The binder covered a patch of strands and loops on a bulb-type lectin domain-containing protein from Streptomyces, where exposed tyrosines lay among polar and basic side chains. All structures and binding outcomes described here came from computation rather than experiment.

Target sequence: MHSDRMRITMRAGGDLVISDENGTVRWSSGTTGQNNYATFKADGELVVRSAYQHTLWSSRTGGHTGAKLVIQNDGNVTILSSGDQTLWAAGTQH

Starting antibody Fv: VH: EVQLQQSGPELVKPGASVKMSCKASGYTFDDGPMNWVKQSHGKSLEWIGRIIPEHDLLFYNQKFKGKATLTVDKSSRTAHMELRSLTSADSALYFCVRDESNDSPYFAYWGQGTTVTVSS VL: DILLTQSPAILSVSPGERVSFSCRASQSVRNYLHWYQQRTNGSPRLVIKYATTLNSGIPSRFSGSGSGTDFTLSINSVESEDIADYYCQQLLAVPSTFGGGTKLEIK

Structure prediction before any mutation:
Amino acid sequence: MHSDRMRITMRAGGDLVISDENGTVRWSSGTTGQNNYATFKADGELVVRSAYQHTLWSSRTGGHTGAKLVIQNDGNVTILSSGDQTLWAAGTQH
Amino acid sequence: EVQLQQSGPELVKPGASVKMSCKASGYTFDDGPMNWVKQSHGKSLEWIGRIIPEHDLLFYNQKFKGKATLTVDKSSRTAHMELRSLTSADSALYFCVRDESNDSPYFAYWGQGTTVTVSS
Amino acid sequence: DILLTQSPAILSVSPGERVSFSCRASQSVRNYLHWYQQRTNGSPRLVIKYATTLNSGIPSRFSGSGSGTDFTLSINSVESEDIADYYCQQLLAVPSTFGGGTKLEIK
């Protein structure tokens, strides 16, 4: 049984990264900026935004109320619809 | 329509603090971002900072860290800016400014401004 | 900080003339460049957003062009109500910065 397979972190340089148990980066938003933040919106969209709320990266999964952001047991990070359909995946399974 | 009503003029002594208010009206922008802008002597405009109540986020211009403190009272739909340790350099017109919307992040709605005069 | 340099400081034109305001950024701000009008004793008013898009309620004689570092606000045929100070603003990097302004006068 495993507890935490992956970590989702906003770096100081403005990149949203998904790292494994060993700290290895397996996915990156590719964004830059010292004041970026990430939010998972109520409509199921994961976004990286600047301090001025300009969208710098998007999962493009909006319009899915009830969606959830999930770290899977295999280490993949996914956005699932309310009906458990995969809307987006980071591909971080290992 | 969003309207921003700022508190009245302040005449204060050096070393004091002042806390000004900006009350938003219009239907649904209570937790939207609020910016503050300083205008010195009718000319230069300087962005002071931005508060995003929805995410509990604060962003300051480094020049104003330690000088300005931004807060929001969601229940009264009122934003506040406190300026501390006032000097004559702080004498200016101060605007509160709202975005058009969360998806339209440009400075659409400006208050009428609050004049702060720091004199001995 | 990204420096915005506006030129000239003062524009004096006759009614009906075309006028252009220049704003240059010290580094690229892409299209996150906005233009504001401020009449005497008034608050700034958004005129152009995202370098080229006319804000709602602004007369069609106003237009904007440019991207990256070199931006222009234009008024095709100046009217007396256009007497104001004009500012560019970058809203890309923290801290957001403004140009020093250009005053428009009508002869």

Residues were numbered sequentially along each chain, not by an antibody scheme. In the starting model, heavy-chain CDR-H2 lay across target Y37 and A51, while CDR-H3 met target R49, Q53 and H54. Heavy-chain W47 and R50 joined light-chain L91, V94 and S96 around target Y52. This design served as the first lead.

Owing to heavy-chain R50F and light-chain Y32V, the complex was predicted to weaken sharply. The arginine had hydrogen-bonded to the target A51 backbone, which phenylalanine cannot do, and the tyrosine had rested against target H54. The mutant could not be placed reliably, leaving either loss a possible cause.

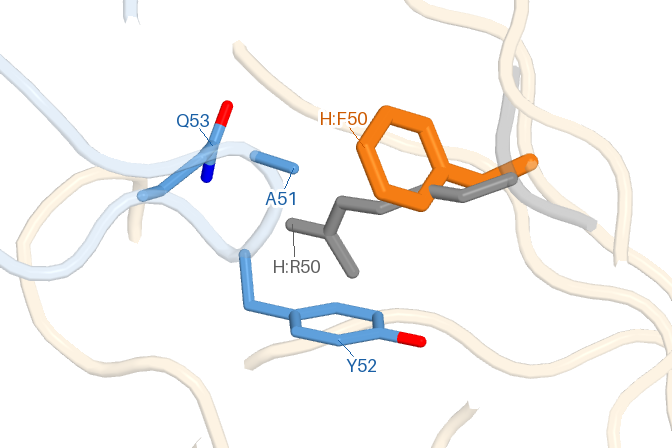
Heavy-chain R50F near target A51, Y52 and Q53, with the old side chain gray, the new one orange and target residues blue. Only one of the repeated predictions is pictured each time, with dashes for its possible hydrogen bonds; the text follows the consensus of the predictions, so the two can differ.

Following heavy-chain H55D and light-chain L92E, the complex showed improved predicted binding, and this mutant became the current lead. The histidine had only leaned against target Y37 and T39, whereas aspartate hydrogen-bonded to both, plausibly because a carboxylate suits their hydroxyls. Light-chain position 92 lost its faint contact with target Y52, and heavy-chain F59 gained one with Y37.

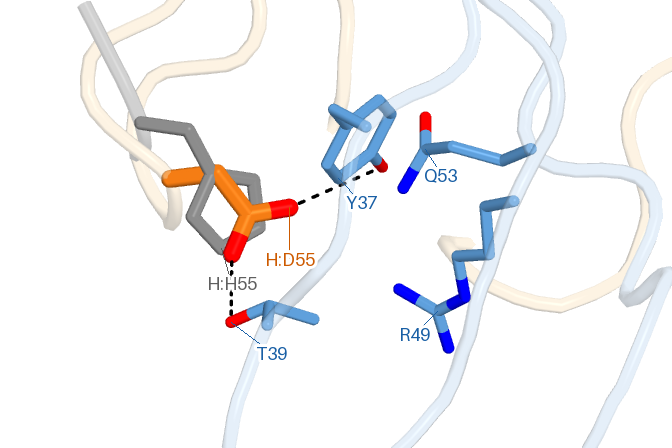
Heavy-chain H55D with target Y37, T39, R49 and Q53.

For the mutant with heavy-chain F59S and N102S, the interface was predicted to bind far worse, and no dependable pose emerged. In CDR-H2, the phenylalanine had covered target N35, Y37 and A51, a surface that serine is probably too small to span. The CDR-H3 asparagine had made a backbone hydrogen bond to target Q53.

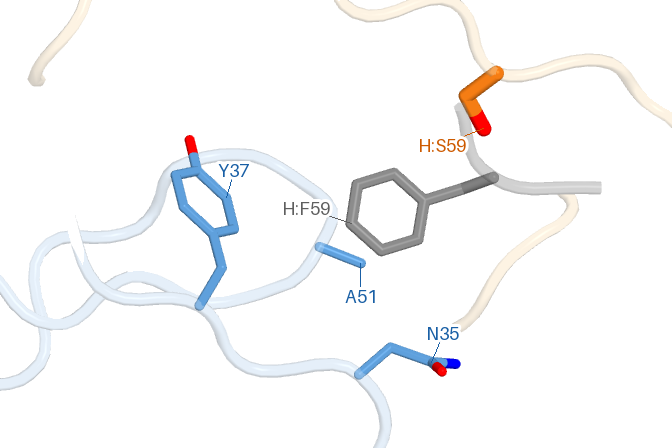
Heavy-chain F59S with target N35, Y37 and A51.

With heavy-chain D55S and light-chain L91Y, the modelled complex weakened greatly and its arrangement became uncertain. Serine removed the carboxylate that had bonded to target Y37 and T39. Tyrosine replaced a leucine lying against target Y52 and may have crowded that ring.

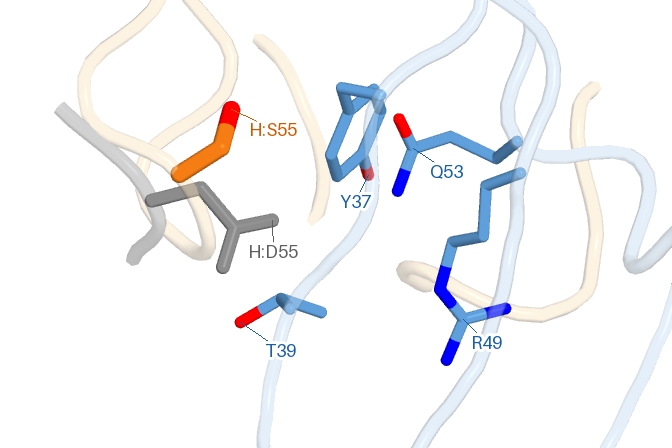
Heavy-chain D55S with target Y37, T39, R49 and Q53.

After heavy-chain P33A and P105I, computed binding improved, and both edits were carried forward. Position 33 in CDR-H1 still grazed target Q53, position 105 in CDR-H3 still met Q53 and H54, and heavy-chain D55 lost its bond to target Y37. These contacts did not explain the gain, although removing two prolines may have let the loops settle.

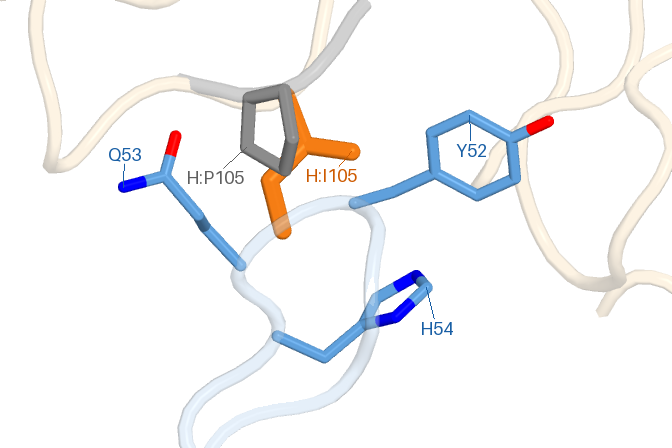
Heavy-chain P105I with target Y52, Q53 and H54.

The mutant with heavy-chain N102F and light-chain L91Q was predicted to bind much worse and lacked a credible pose. The asparagine had hydrogen-bonded to target Q53 and, through backbone, to R49. Phenylalanine offered no polar side chain there, while glutamine put an amide where leucine had given target Y52 a nonpolar neighbour.

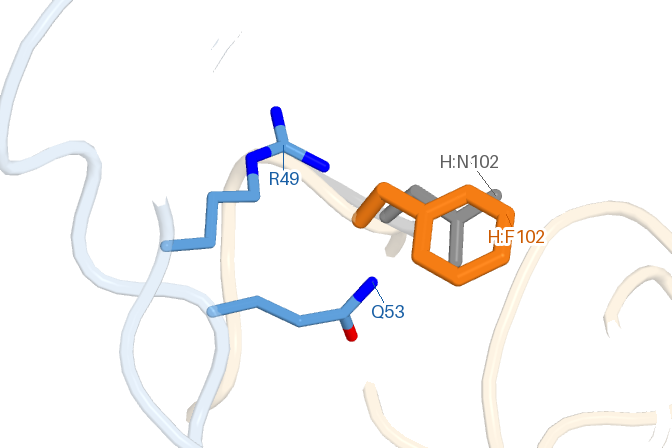
Heavy-chain N102F, laid onto the earlier design's pose, with target R49 and Q53.

With heavy-chain D55I and L57I, predicted binding stayed about the same, and the current lead was retained. Position 55 exchanged its hydrogen bond to target T39 for contact with Y37, which position 57 continued to touch. Nonpolar contact with the ring apparently compensated for the lost bond.

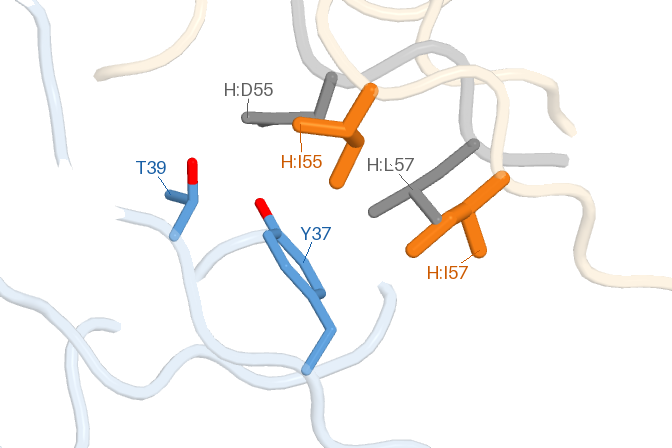
Heavy-chain D55I and L57I with target Y37 and T39.

Following heavy-chain R50W and light-chain R30T, predicted binding was severely impaired, with no well-defined placement. The light-chain arginine had only brushed target H54, but the heavy-chain one had bonded to A51 and lain against Y52. A rigid ring at position 50 was therefore the likelier problem.

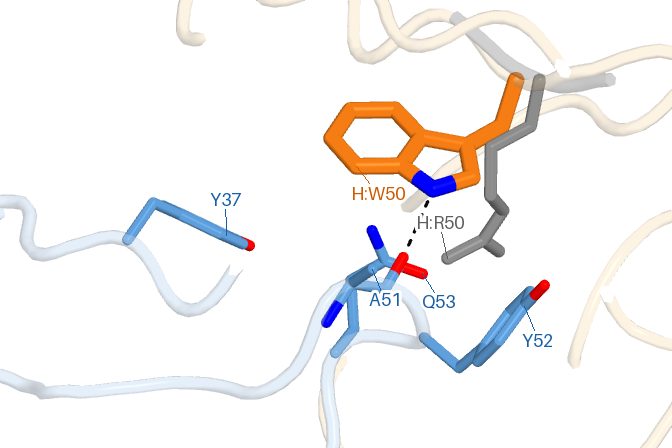
Heavy-chain R50W with target Y37, A51, Y52 and Q53.

For the mutant with heavy-chain I105W and light-chain Y32R, the modelled interface bound far worse and could not be resolved. Both original residues had touched target H54, and the isoleucine also Q53. Tryptophan may have been too large, and arginine a poor substitute for an aromatic face against histidine.

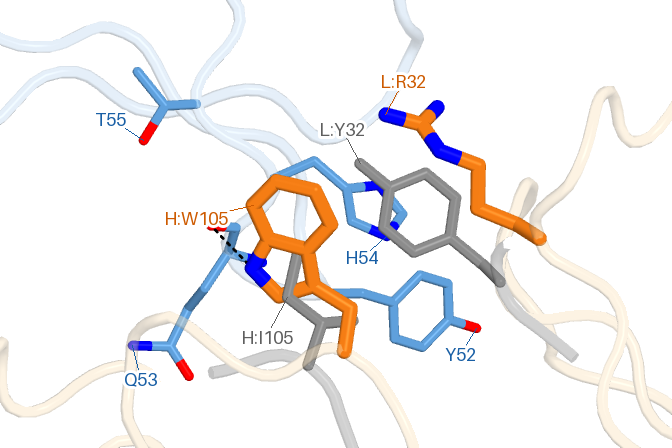
Heavy-chain I105W and light-chain Y32R with target Y52, Q53, H54 and T55.

Owing to heavy-chain R50N and L57M, the complex was predicted to strengthen, giving a new lead. The shorter asparagine kept the hydrogen bond to the target A51 backbone while releasing Y52, and methionine stayed against Y37. Heavy-chain E54 gained a salt bridge to target R49 and a bond to Q53, while heavy-chain D55 switched its bond from T39 to Y37. Heavy-chain N102 lost its bond to Q53, and heavy-chain D103 its bridge to R49. A smaller, neutral residue at position 50 may have allowed this rearrangement, though neither edit was tested alone.

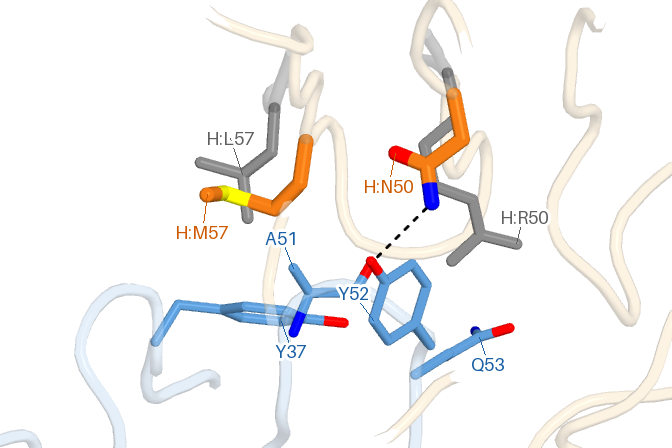
Heavy-chain R50N and L57M with target Y37, A51, Y52 and Q53.

After heavy-chain I52S and D103T, computed binding fell steeply. The isoleucine had spanned target Y37 and Q53, but serine scarcely reached Q53. The aspartate had hydrogen-bonded to target Q53 and T55, whereas threonine merely skimmed T55. Heavy-chain A33 and N50 gained contact with Q53, but heavy-chain E54 and D55 lost their bonds to Q53 and Y37, suggesting a displaced CDR-H2.

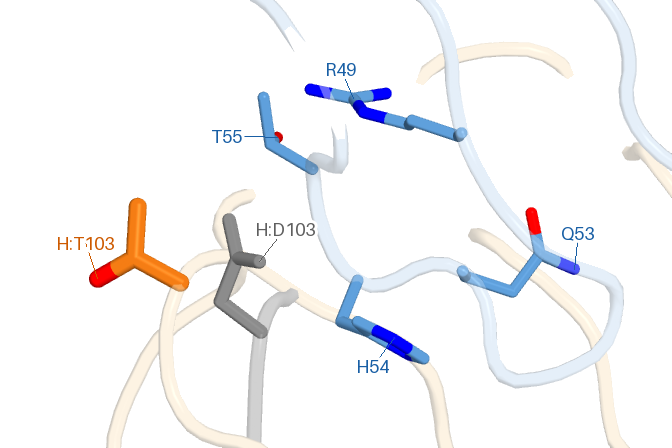
Heavy-chain D103T with target R49, Q53, H54 and T55.

The mutant with heavy-chain D55E and M57Q was predicted to bind worse. Glutamate preserved the aspartate's hydrogen bond to target Y37 and salt bridge to R49, and glutamine still touched Y37. However, heavy-chain E54 lost its links to R49 and Q53. The longer acid may have displaced its neighbour, or glutamine may have suited the ring less well than methionine.

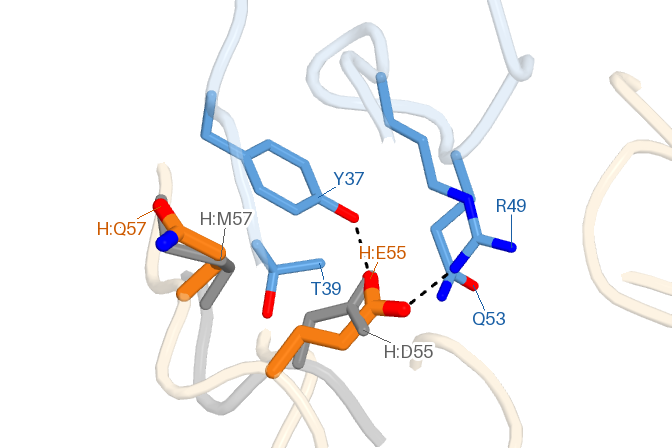
Heavy-chain D55E and M57Q with target Y37, T39, R49 and Q53.

With heavy-chain I52F and E54D, the modelled complex weakened markedly. Phenylalanine left target Y37 and lay against A51, Q53 and H54. Aspartate kept the bridge to target R49 but bonded to H54 instead of Q53. CDR-H3 contacts changed too, with heavy-chain N102 moving from Q53 to H54, so the pair seemed to shift the loops out of register.

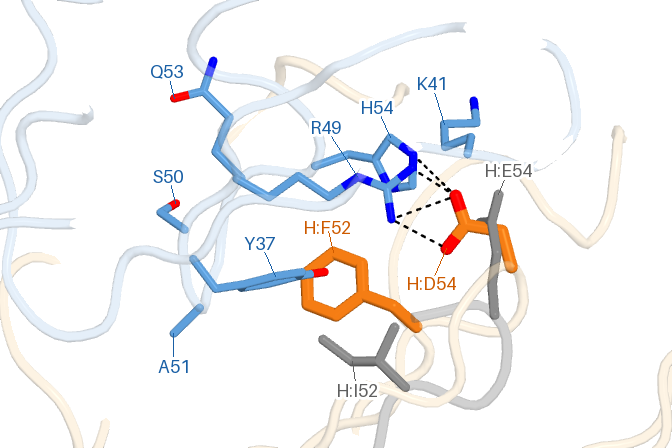
Heavy-chain I52F and E54D with target Y37, K41, R49, S50, A51, Q53 and H54.

Following heavy-chain N50F and D99T, predicted binding was greatly impaired, and no trustworthy pose was found. The CDR-H3 aspartate had hardly contacted target Q53, though it may have supported its own loop. Phenylalanine again removed the side chain that bonded to the target A51 backbone.

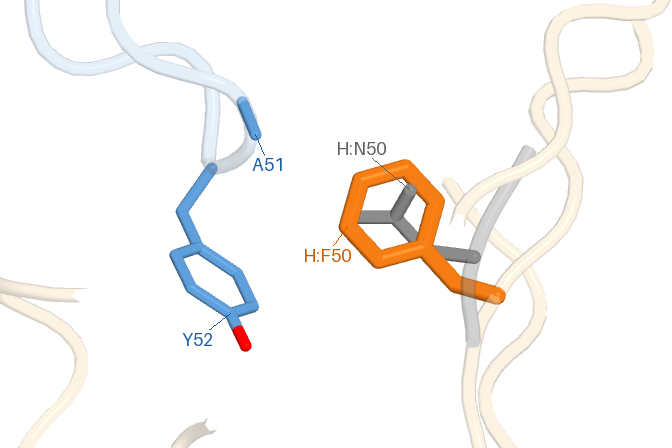
Heavy-chain N50F with target A51 and Y52.

For the mutant with heavy-chain D103K and light-chain S96A, the interface was predicted to bind no differently, and neither edit was kept. Lysine gave up the aspartate's bonds to target Q53 and T55, and light-chain Y32 lost target H54. New backbone bonds, from heavy-chain A33 to Q53 and heavy-chain N102 to T55, may have compensated. Alanine retained the serine's contacts with target Y52, suggesting that the hydroxyl was dispensable.

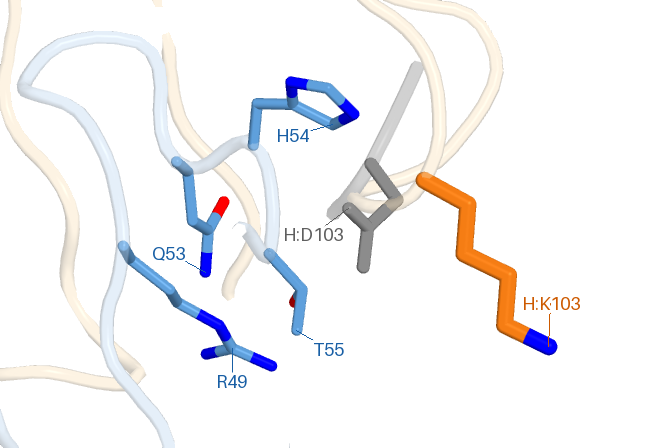
Heavy-chain D103K with target R49, Q53, H54 and T55.

Owing to heavy-chain I52T and D99P, the computed complex weakened substantially. Threonine touched target Q53 but no longer Y37, and proline made no stable target contact. As with serine at position 52, heavy-chain E54 and D55 lost their bonds to Q53 and Y37. The repetition suggested that isoleucine helped position CDR-H2, although proline may also have distorted CDR-H3.

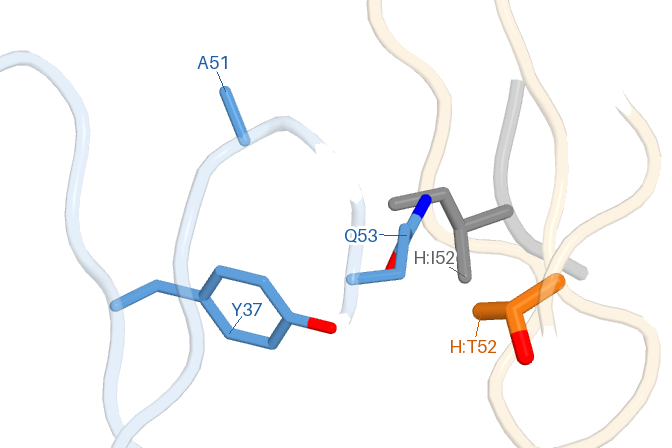
Heavy-chain I52T with target Y37, A51 and Q53.

After heavy-chain D103E and light-chain L91Y, predicted binding dropped sharply, leaving the pose undetermined. Glutamate lengthened the residue that had bonded to target Q53 and T55. Since position 103 had tolerated lysine, and every mutant altering light-chain L91 had fared badly, the tyrosine beside target Y52 was more suspect.

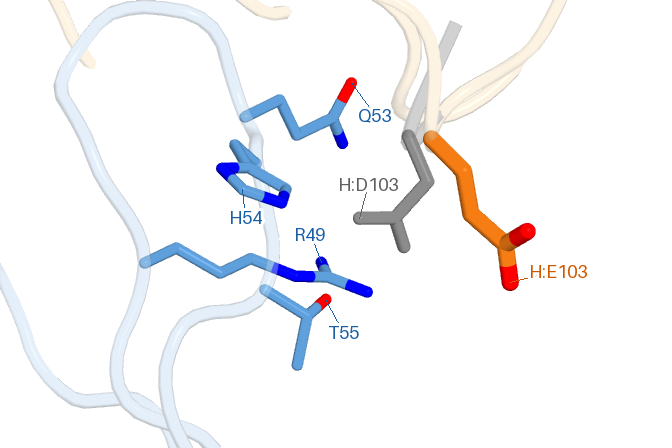
Heavy-chain D103E, laid onto the earlier design's pose, with target R49, Q53, H54 and T55.

The mutant with heavy-chain A33Q and light-chain S96M was predicted to bind far worse. Glutamine added a hydrogen bond to the target Y52 backbone, and methionine kept the serine's contacts with Y52. Yet heavy-chain D103 lost its bond to target Q53, and light-chain Y32 its bond to H54. Two larger side chains around Y52 may have pushed neighbouring loops away.

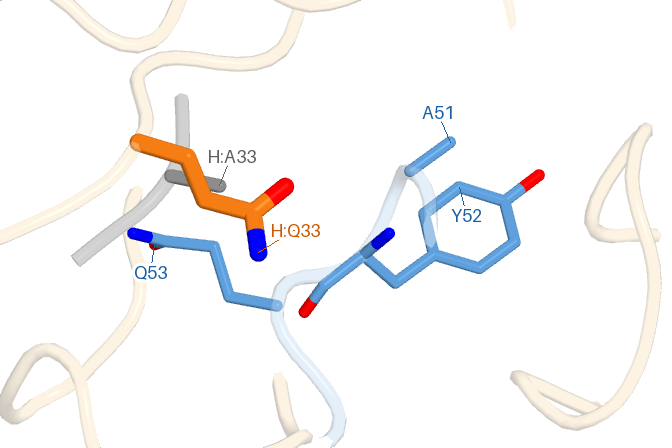
Heavy-chain A33Q with target A51, Y52 and Q53.

The best design overall combined heavy-chain P33A, R50N, H55D, L57M and P105I with light-chain L92E. It was predicted to bind far better than the starting Fv, with moderate confidence in the modelled interface.

Final sequence: VH: EVQLQQSGPELVKPGASVKMSCKASGYTFDDGAMNWVKQSHGKSLEWIGNIIPEDDMLFYNQKFKGKATLTVDKSSRTAHMELRSLTSADSALYFCVRDESNDSIYFAYWGQGTTVTVSS VL: DILLTQSPAILSVSPGERVSFSCRASQSVRNYLHWYQQRTNGSPRLVIKYATTLNSGIPSRFSGSGSGTDFTLSINSVESEDIADYYCQQLEAVPSTFGGGTKLEIK

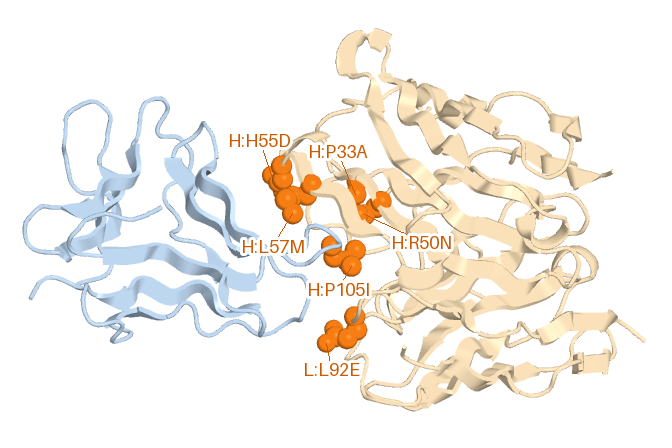
The whole final complex, with the target pale blue, the binder pale orange and side chains differing from the start as orange spheres.

With paired edits leaving individual contributions uncertain, the predictions favored enclosing target Y52 with heavy-chain W47 and I105 and light-chain L91, V94 and a small residue at 96. Target Y37 was best served by nonpolar heavy-chain I52, M57 and F59. The target A51 backbone suited a hydrogen-bond donor at heavy-chain 50, with asparagine in the best design. Target R49 paired with the acids of heavy-chain E54 and D55, and H54 with aromatic light-chain Y32, while heavy-chain 103 appeared more adaptable. The predictions argued against aromatic rings at heavy-chain 50, small polar residues at heavy-chain 52 or 59, replacing isoleucine 52 with a ring, exchanging light-chain L91, and adding bulk around target Y52.